# Shaping an antibody interface against a Segatella copri epimerase

Target, the NAD-dependent epimerase/dehydratase of Segatella copri: MLVSFGSYFEIGENSENRSFSENDLLLSMRRVPNAYCISKRLLSRYFSSVSDKASFLHFILPTIYSEYEDQNRLIPYMLRAIKNGEKLSFTSGEQVRQYLYVDEVPKIIEEAIDRHIPSGIYNIEGNETLSVKQIVCKLLEAYGIQPDVGMFGTAQRQDEGMKILRLDGSKLNSLIDHYCNHTILSVLGKYESFIRQT

Starting antibody Fv: VH: EVQLLESGGGLVQPGGSLRLSCAASGFTFSNYTMSWVRQAPGKGLEWVSVISWDGDQTYYADSVKGRFTISRDNSKNTLYLQMNSLRAEDTAVYYCTTRKLRLNGDAKGYWGQGTLVTVSS VL: DIVMTQSPLSLPVTPGEPASISCRSSQSLLNFFGRNYLDWYLQKPGQSPQLLIYLASKRASGVPDRFSGSGSGTDFTLKISRVEAEDVGVYYCMQLTKYPFTFGQGTKLEIK

The site comprised helical residues around Leu79–Asn84, Lys133–Tyr143 and Leu185–Arg196, plus loops around Gly85 and Gly144–Asp148. Antibody residues are marked HC (heavy chain) or LC (light chain), and unmarked residues belong to the target. Numbering is sequential along each chain.

No experiments were involved, so all structures and outcomes are computational predictions. Each mutant was made from, and compared with, the best design so far, called the template.

## The heavy-chain loops and CDR-L1

HC T33L+K100Q came out behind the starting design in the prediction. HC Thr33 in CDR-H1 had grazed Glu141 and Gln146, and HC Lys100 in CDR-H3 had rested against Gln146. Leucine may have suited these polar neighbours poorly, but the mutant could not be placed reliably, leaving its contacts unknown.

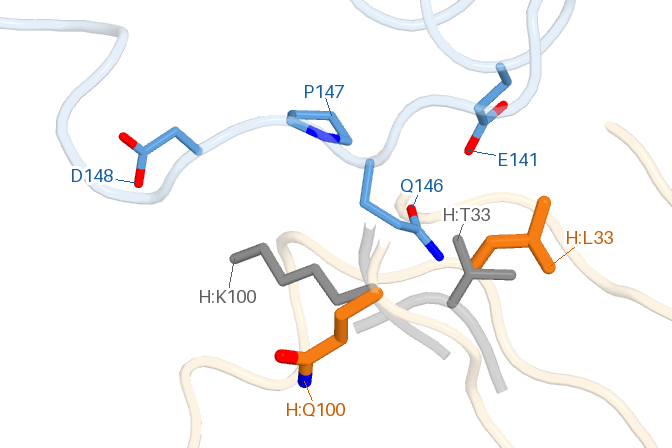
HC T33L+K100Q near Glu141 and Gln146, with old side chains in gray, new ones in orange and target residues in blue. These views use one predicted model apiece and draw its polar contacts as dashes; the discussion ignores those that don't recur across predictions.

Computed binding also went down with HC T33L+L101V. HC Leu101 had touched Gly144 and formed a main-chain hydrogen bond with Gln146. Valine can form the same bond, but with no dependable model and a simultaneous change at HC 33, neither swap could be blamed.

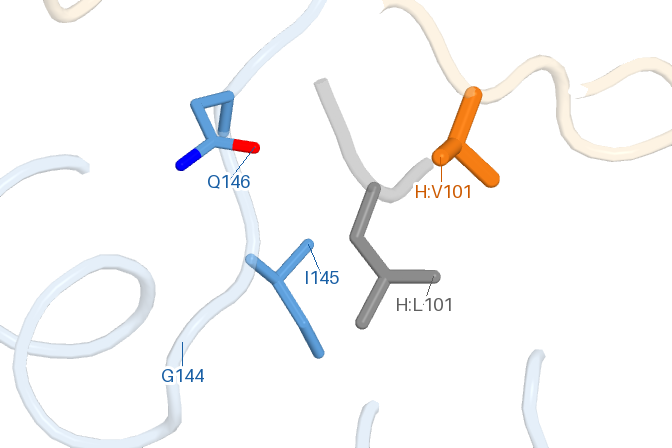
HC L101V, laid onto the template's pose beside Gly144, Ile145 and Gln146.

HC R102K+L103V was expected to reduce affinity. HC Arg102 had formed a salt bridge with Asp148, while HC Leu103 had nestled among Ile82, Gly85, Leu88 and Ile145. Charge and hydrophobicity survived, so shorter reach was a possible cause, although the new geometry was uncertain.

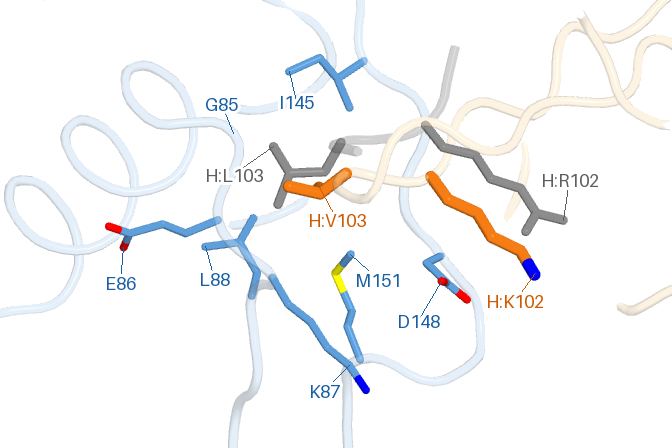
HC R102K+L103V near Gly85, Leu88, Ile145 and Asp148.

The prediction put HC Q57E + LC R35M behind the template and left its placement unclear. HC Gln57 in CDR-H2 had only brushed Lys138, Glu141 and Leu185. LC Arg35 in CDR-L1 had hydrogen-bonded to the Ile82 backbone, which a methionine side chain cannot do, and that may have contributed.

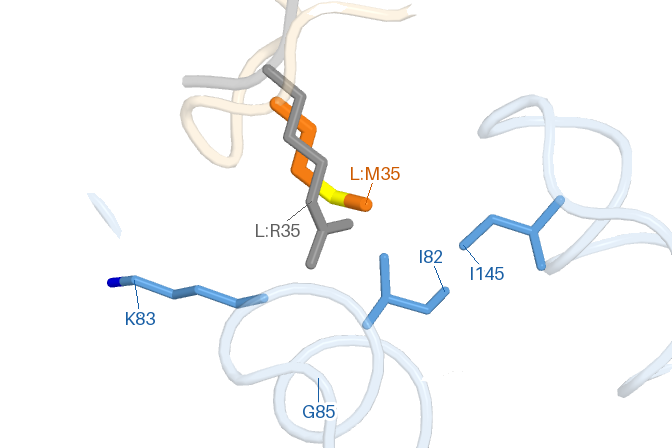
LC R35M near Ile82, Lys83 and Gly85.

With HC R102H + LC F32Y, computed binding fell. Histidine, short and mostly neutral, was unlikely to keep the Asp148 salt bridge. Tyrosine added a hydroxyl where LC Phe32 had lain against Glu192, Ile195 and Arg196. No trustworthy structure emerged to show what either did.

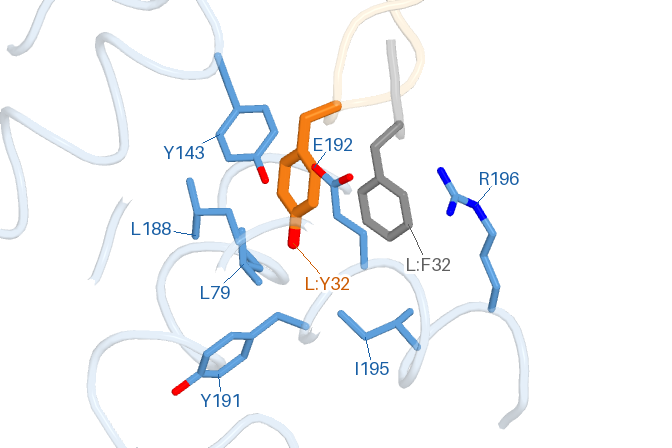
LC F32Y, laid onto the template's pose beside Glu192, Ile195 and Arg196.

HC K100Q alone was predicted to reduce affinity. It replaced the lysine against Gln146 with a shorter, neutral side chain whose contacts could not be established. On this template, lysine's length or charge apparently helped.

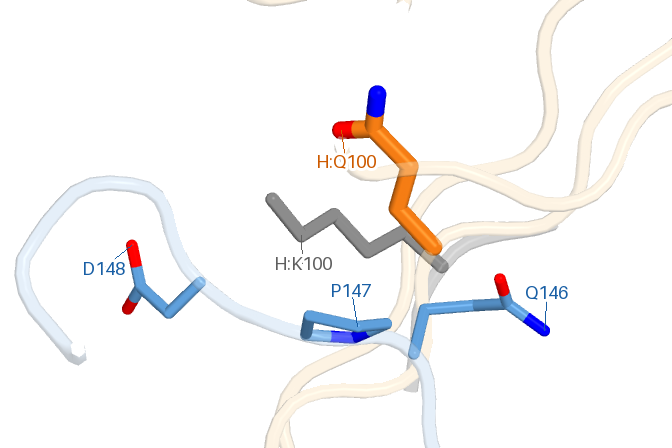
HC K100Q near Gln146, Pro147 and Asp148.

## CDR-H2 and the Cys137 helix

HC W53F sent computed binding sharply up and became the template. Tryptophan had leaned on Lys133 and Cys137. Phenylalanine sat further along the helix, against Cys137, Lys138 and Glu141, and its backbone hydrogen-bonded to Glu141.

Elsewhere, HC Asp54 gained a salt bridge with Lys138, and HC Asn104 a hydrogen bond to the Gly85 backbone. The bridge from HC Arg102 to Asp148 was lost, as was the packing of HC Lys100 against Gln146 and LC Tyr37 against Gly144. The smaller ring probably let CDR-H2 settle closer to the helix, outweighing these losses.

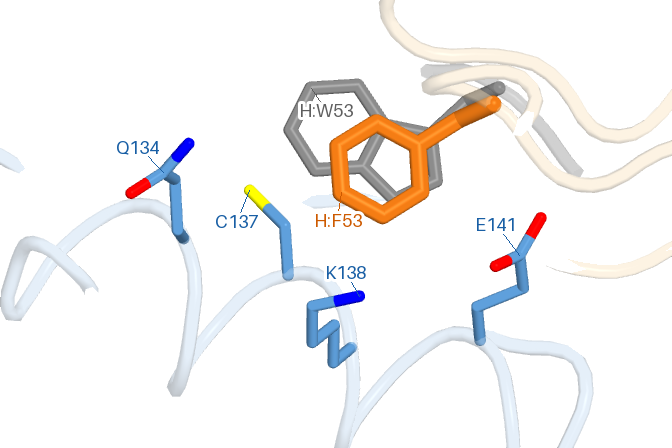
HC W53F near Cys137, Lys138 and Glu141, with the old binder laid onto the new pose.

## Around Glu141, Tyr143 and Gly144

HC T33H + LC Y37L came out far behind the new template in the prediction. HC Thr33 had by now been hydrogen-bonded to Glu141, and LC Tyr37 had lain against Tyr143 and bonded to its backbone. Histidine may have been too bulky for threonine's place, and leucine lacked the hydroxyl, but the model was too uncertain to confirm either effect.

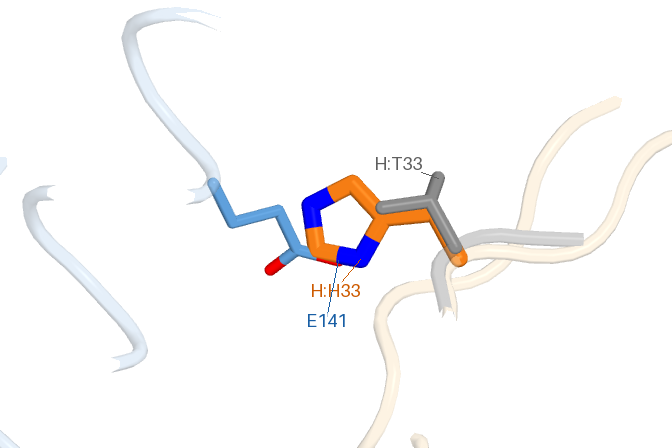
HC T33H, laid onto the template's pose beside Glu141.

Computed binding dropped steeply for HC S52H + LC F33D, which yielded no credible complex. HC Ser52 had only skimmed Glu141, whereas LC Phe33 had filled a patch formed by Leu79, Ile82, Lys83 and Tyr143. Burying a carboxylate against that largely nonpolar surface would probably be costly, though the histidine may also have interfered.

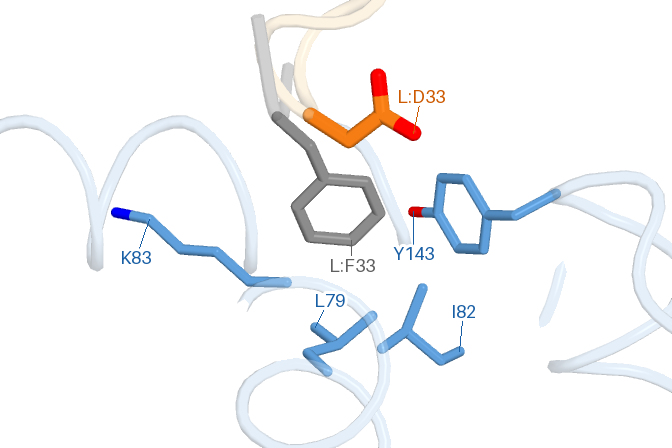
LC F33D, laid onto the template's pose among Leu79, Ile82, Lys83 and Tyr143.

HC L101R was expected to reduce affinity greatly. The leucine's main chain had paired with that of Gln146. Arginine's position remained unresolved, but a long, charged side chain plausibly fitted badly where the backbones came so close.

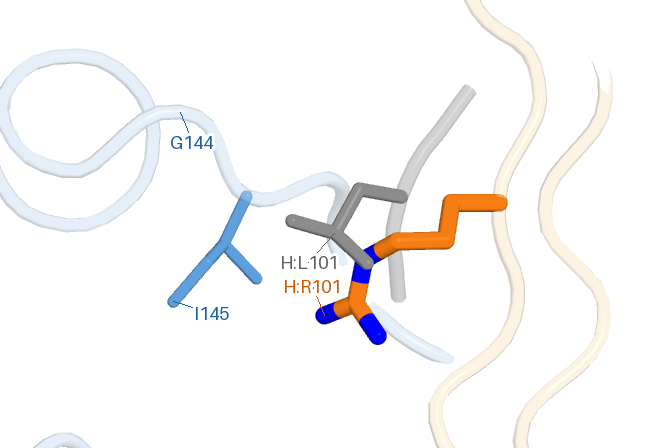
HC L101R, laid onto the template's pose beside Gly144 and Ile145.

LC N31W fell far behind in the prediction. The asparagine had made only glancing contact with Tyr143, which did not explain so large a loss. Crowding by tryptophan was possible, but no reliable structure showed it.

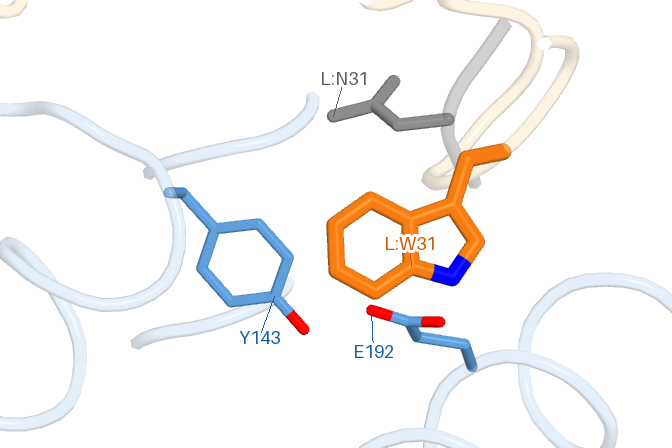
LC N31W near Tyr143 and Glu192.

For HC N104P + LC F33L, computed binding went down heavily, and the arrangement was uncertain. Proline removed the amide that had bonded to Gly85 and may have distorted CDR-H3. Leucine kept LC 33 hydrophobic but offered Leu79, Ile82 and Tyr143 no flat ring. Either swap could have been responsible.

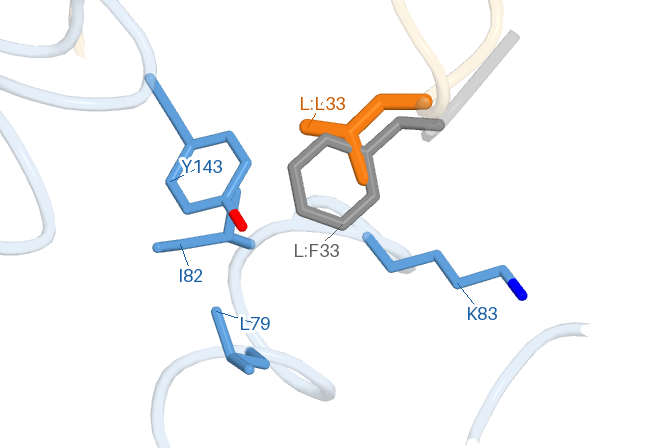
LC F33L near Leu79, Ile82, Lys83 and Tyr143.

A large predicted loss of affinity followed HC F53K. Although its contacts could not be modelled with confidence, lysine removed the ring spanning Cys137, Lys138 and Glu141 and presumably brought positive charge near Lys138. Together with the tryptophan comparison, this suggested a preference for a compact aromatic.

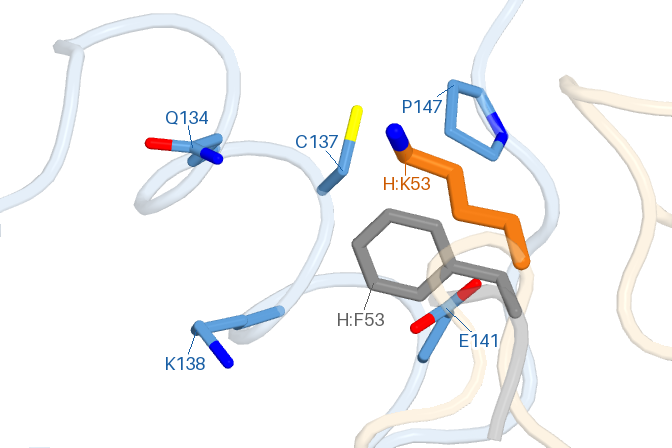
HC F53K near Cys137, Lys138 and Glu141.

## Along the Gly144–Asp148 loop

HC N31L+K100Q came out ahead in the prediction and was carried forward. Both positions had only brushed Gln146 and still did, with HC Leu31 now also grazing Pro147. Further away, HC Gln57 came to rest against Leu185, the HC Leu103 backbone bonded to Asp148, and HC Asn104 lost its bond to Gly85.

The local contacts did not explain the gain. HC K100Q may have become tolerable once the lysine no longer packed against Gln146, but neither swap was tested alone on this template.

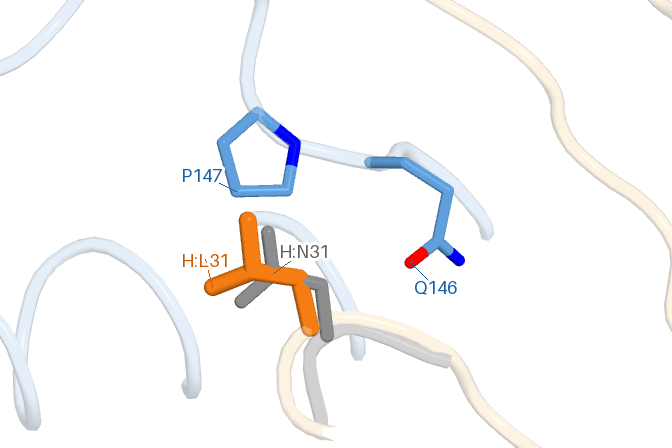
HC N31L near Gln146 and Pro147.

HC L101V + LC Y37L was expected to enhance affinity further and became the template. HC Val101 kept the main-chain pairing with Gln146 and added hydrogen bonding from its backbone to that residue. LC Leu37 gave up tyrosine's contacts with Tyr143 and lay against Gly144.

HC Tyr32 now met Pro147 and bonded to its backbone, and HC Arg99 bonded to the Gly144 backbone, while HC Leu103 lost its Leu88 packing and Asp148 bond. The smaller side chains may have let the target loop seat differently. Both swaps had appeared in losing pairs on earlier templates, so those pairs had been poor guides to their individual members.

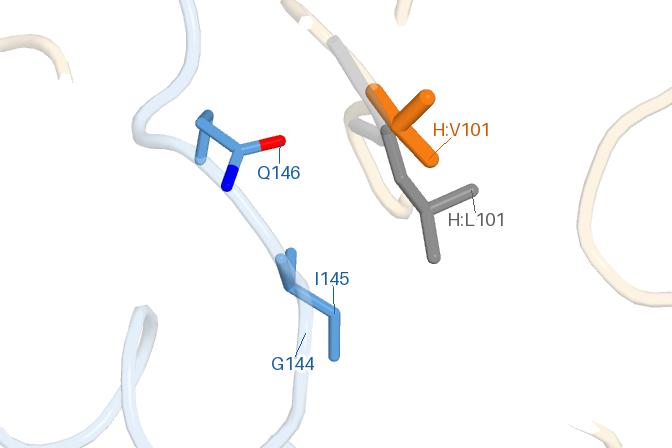
HC L101V near Gly144, Ile145 and Gln146.

## The whole interface

The best design carried HC N31L+W53F+K100Q+L101V and LC Y37L. It came out far ahead of the start in the prediction, with a confidently modelled interface.

Final sequence: VH: EVQLLESGGGLVQPGGSLRLSCAASGFTFSLYTMSWVRQAPGKGLEWVSVISFDGDQTYYADSVKGRFTISRDNSKNTLYLQMNSLRAEDTAVYYCTTRQVRLNGDAKGYWGQGTLVTVSS VL: DIVMTQSPLSLPVTPGEPASISCRSSQSLLNFFGRNLLDWYLQKPGQSPQLLIYLASKRASGVPDRFSGSGSGTDFTLKISRVEAEDVGVYYCMQLTKYPFTFGQGTKLEIK

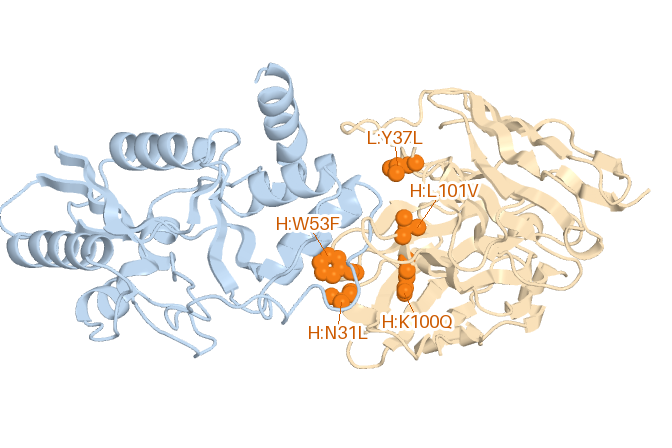
The final complex, with the target in pale blue, the binder in pale orange and side chains changed from the start as orange spheres.

On the Cys137 helix, the predictions favored phenylalanine at HC 53, the only improvement traced to a single swap. Around it, aspartates at HC 54 and 56 paired with Lys138, and HC Thr33 bonded to Glu141. Hydrophobic packing came from LC Phe33 and HC Leu103 around Ile82, and from LC Phe32 against Ile195.

Along the Gly144 loop, the favored design combined compact nonpolar side chains at HC 101 and LC 37. Exposed target backbone took hydrogen bonds from HC Tyr32, HC Arg99, HC Arg102, HC Asn104 and LC Arg35. HC Leu31, finally resting on Lys133, was favored together with HC Gln100.

The predictions argued against tryptophan or lysine at HC 53, arginine at HC 101 and tryptophan at LC 31. Enlarging HC Thr33 or removing the ring at LC 33 also looked unfavorable, though that evidence came only from paired swaps.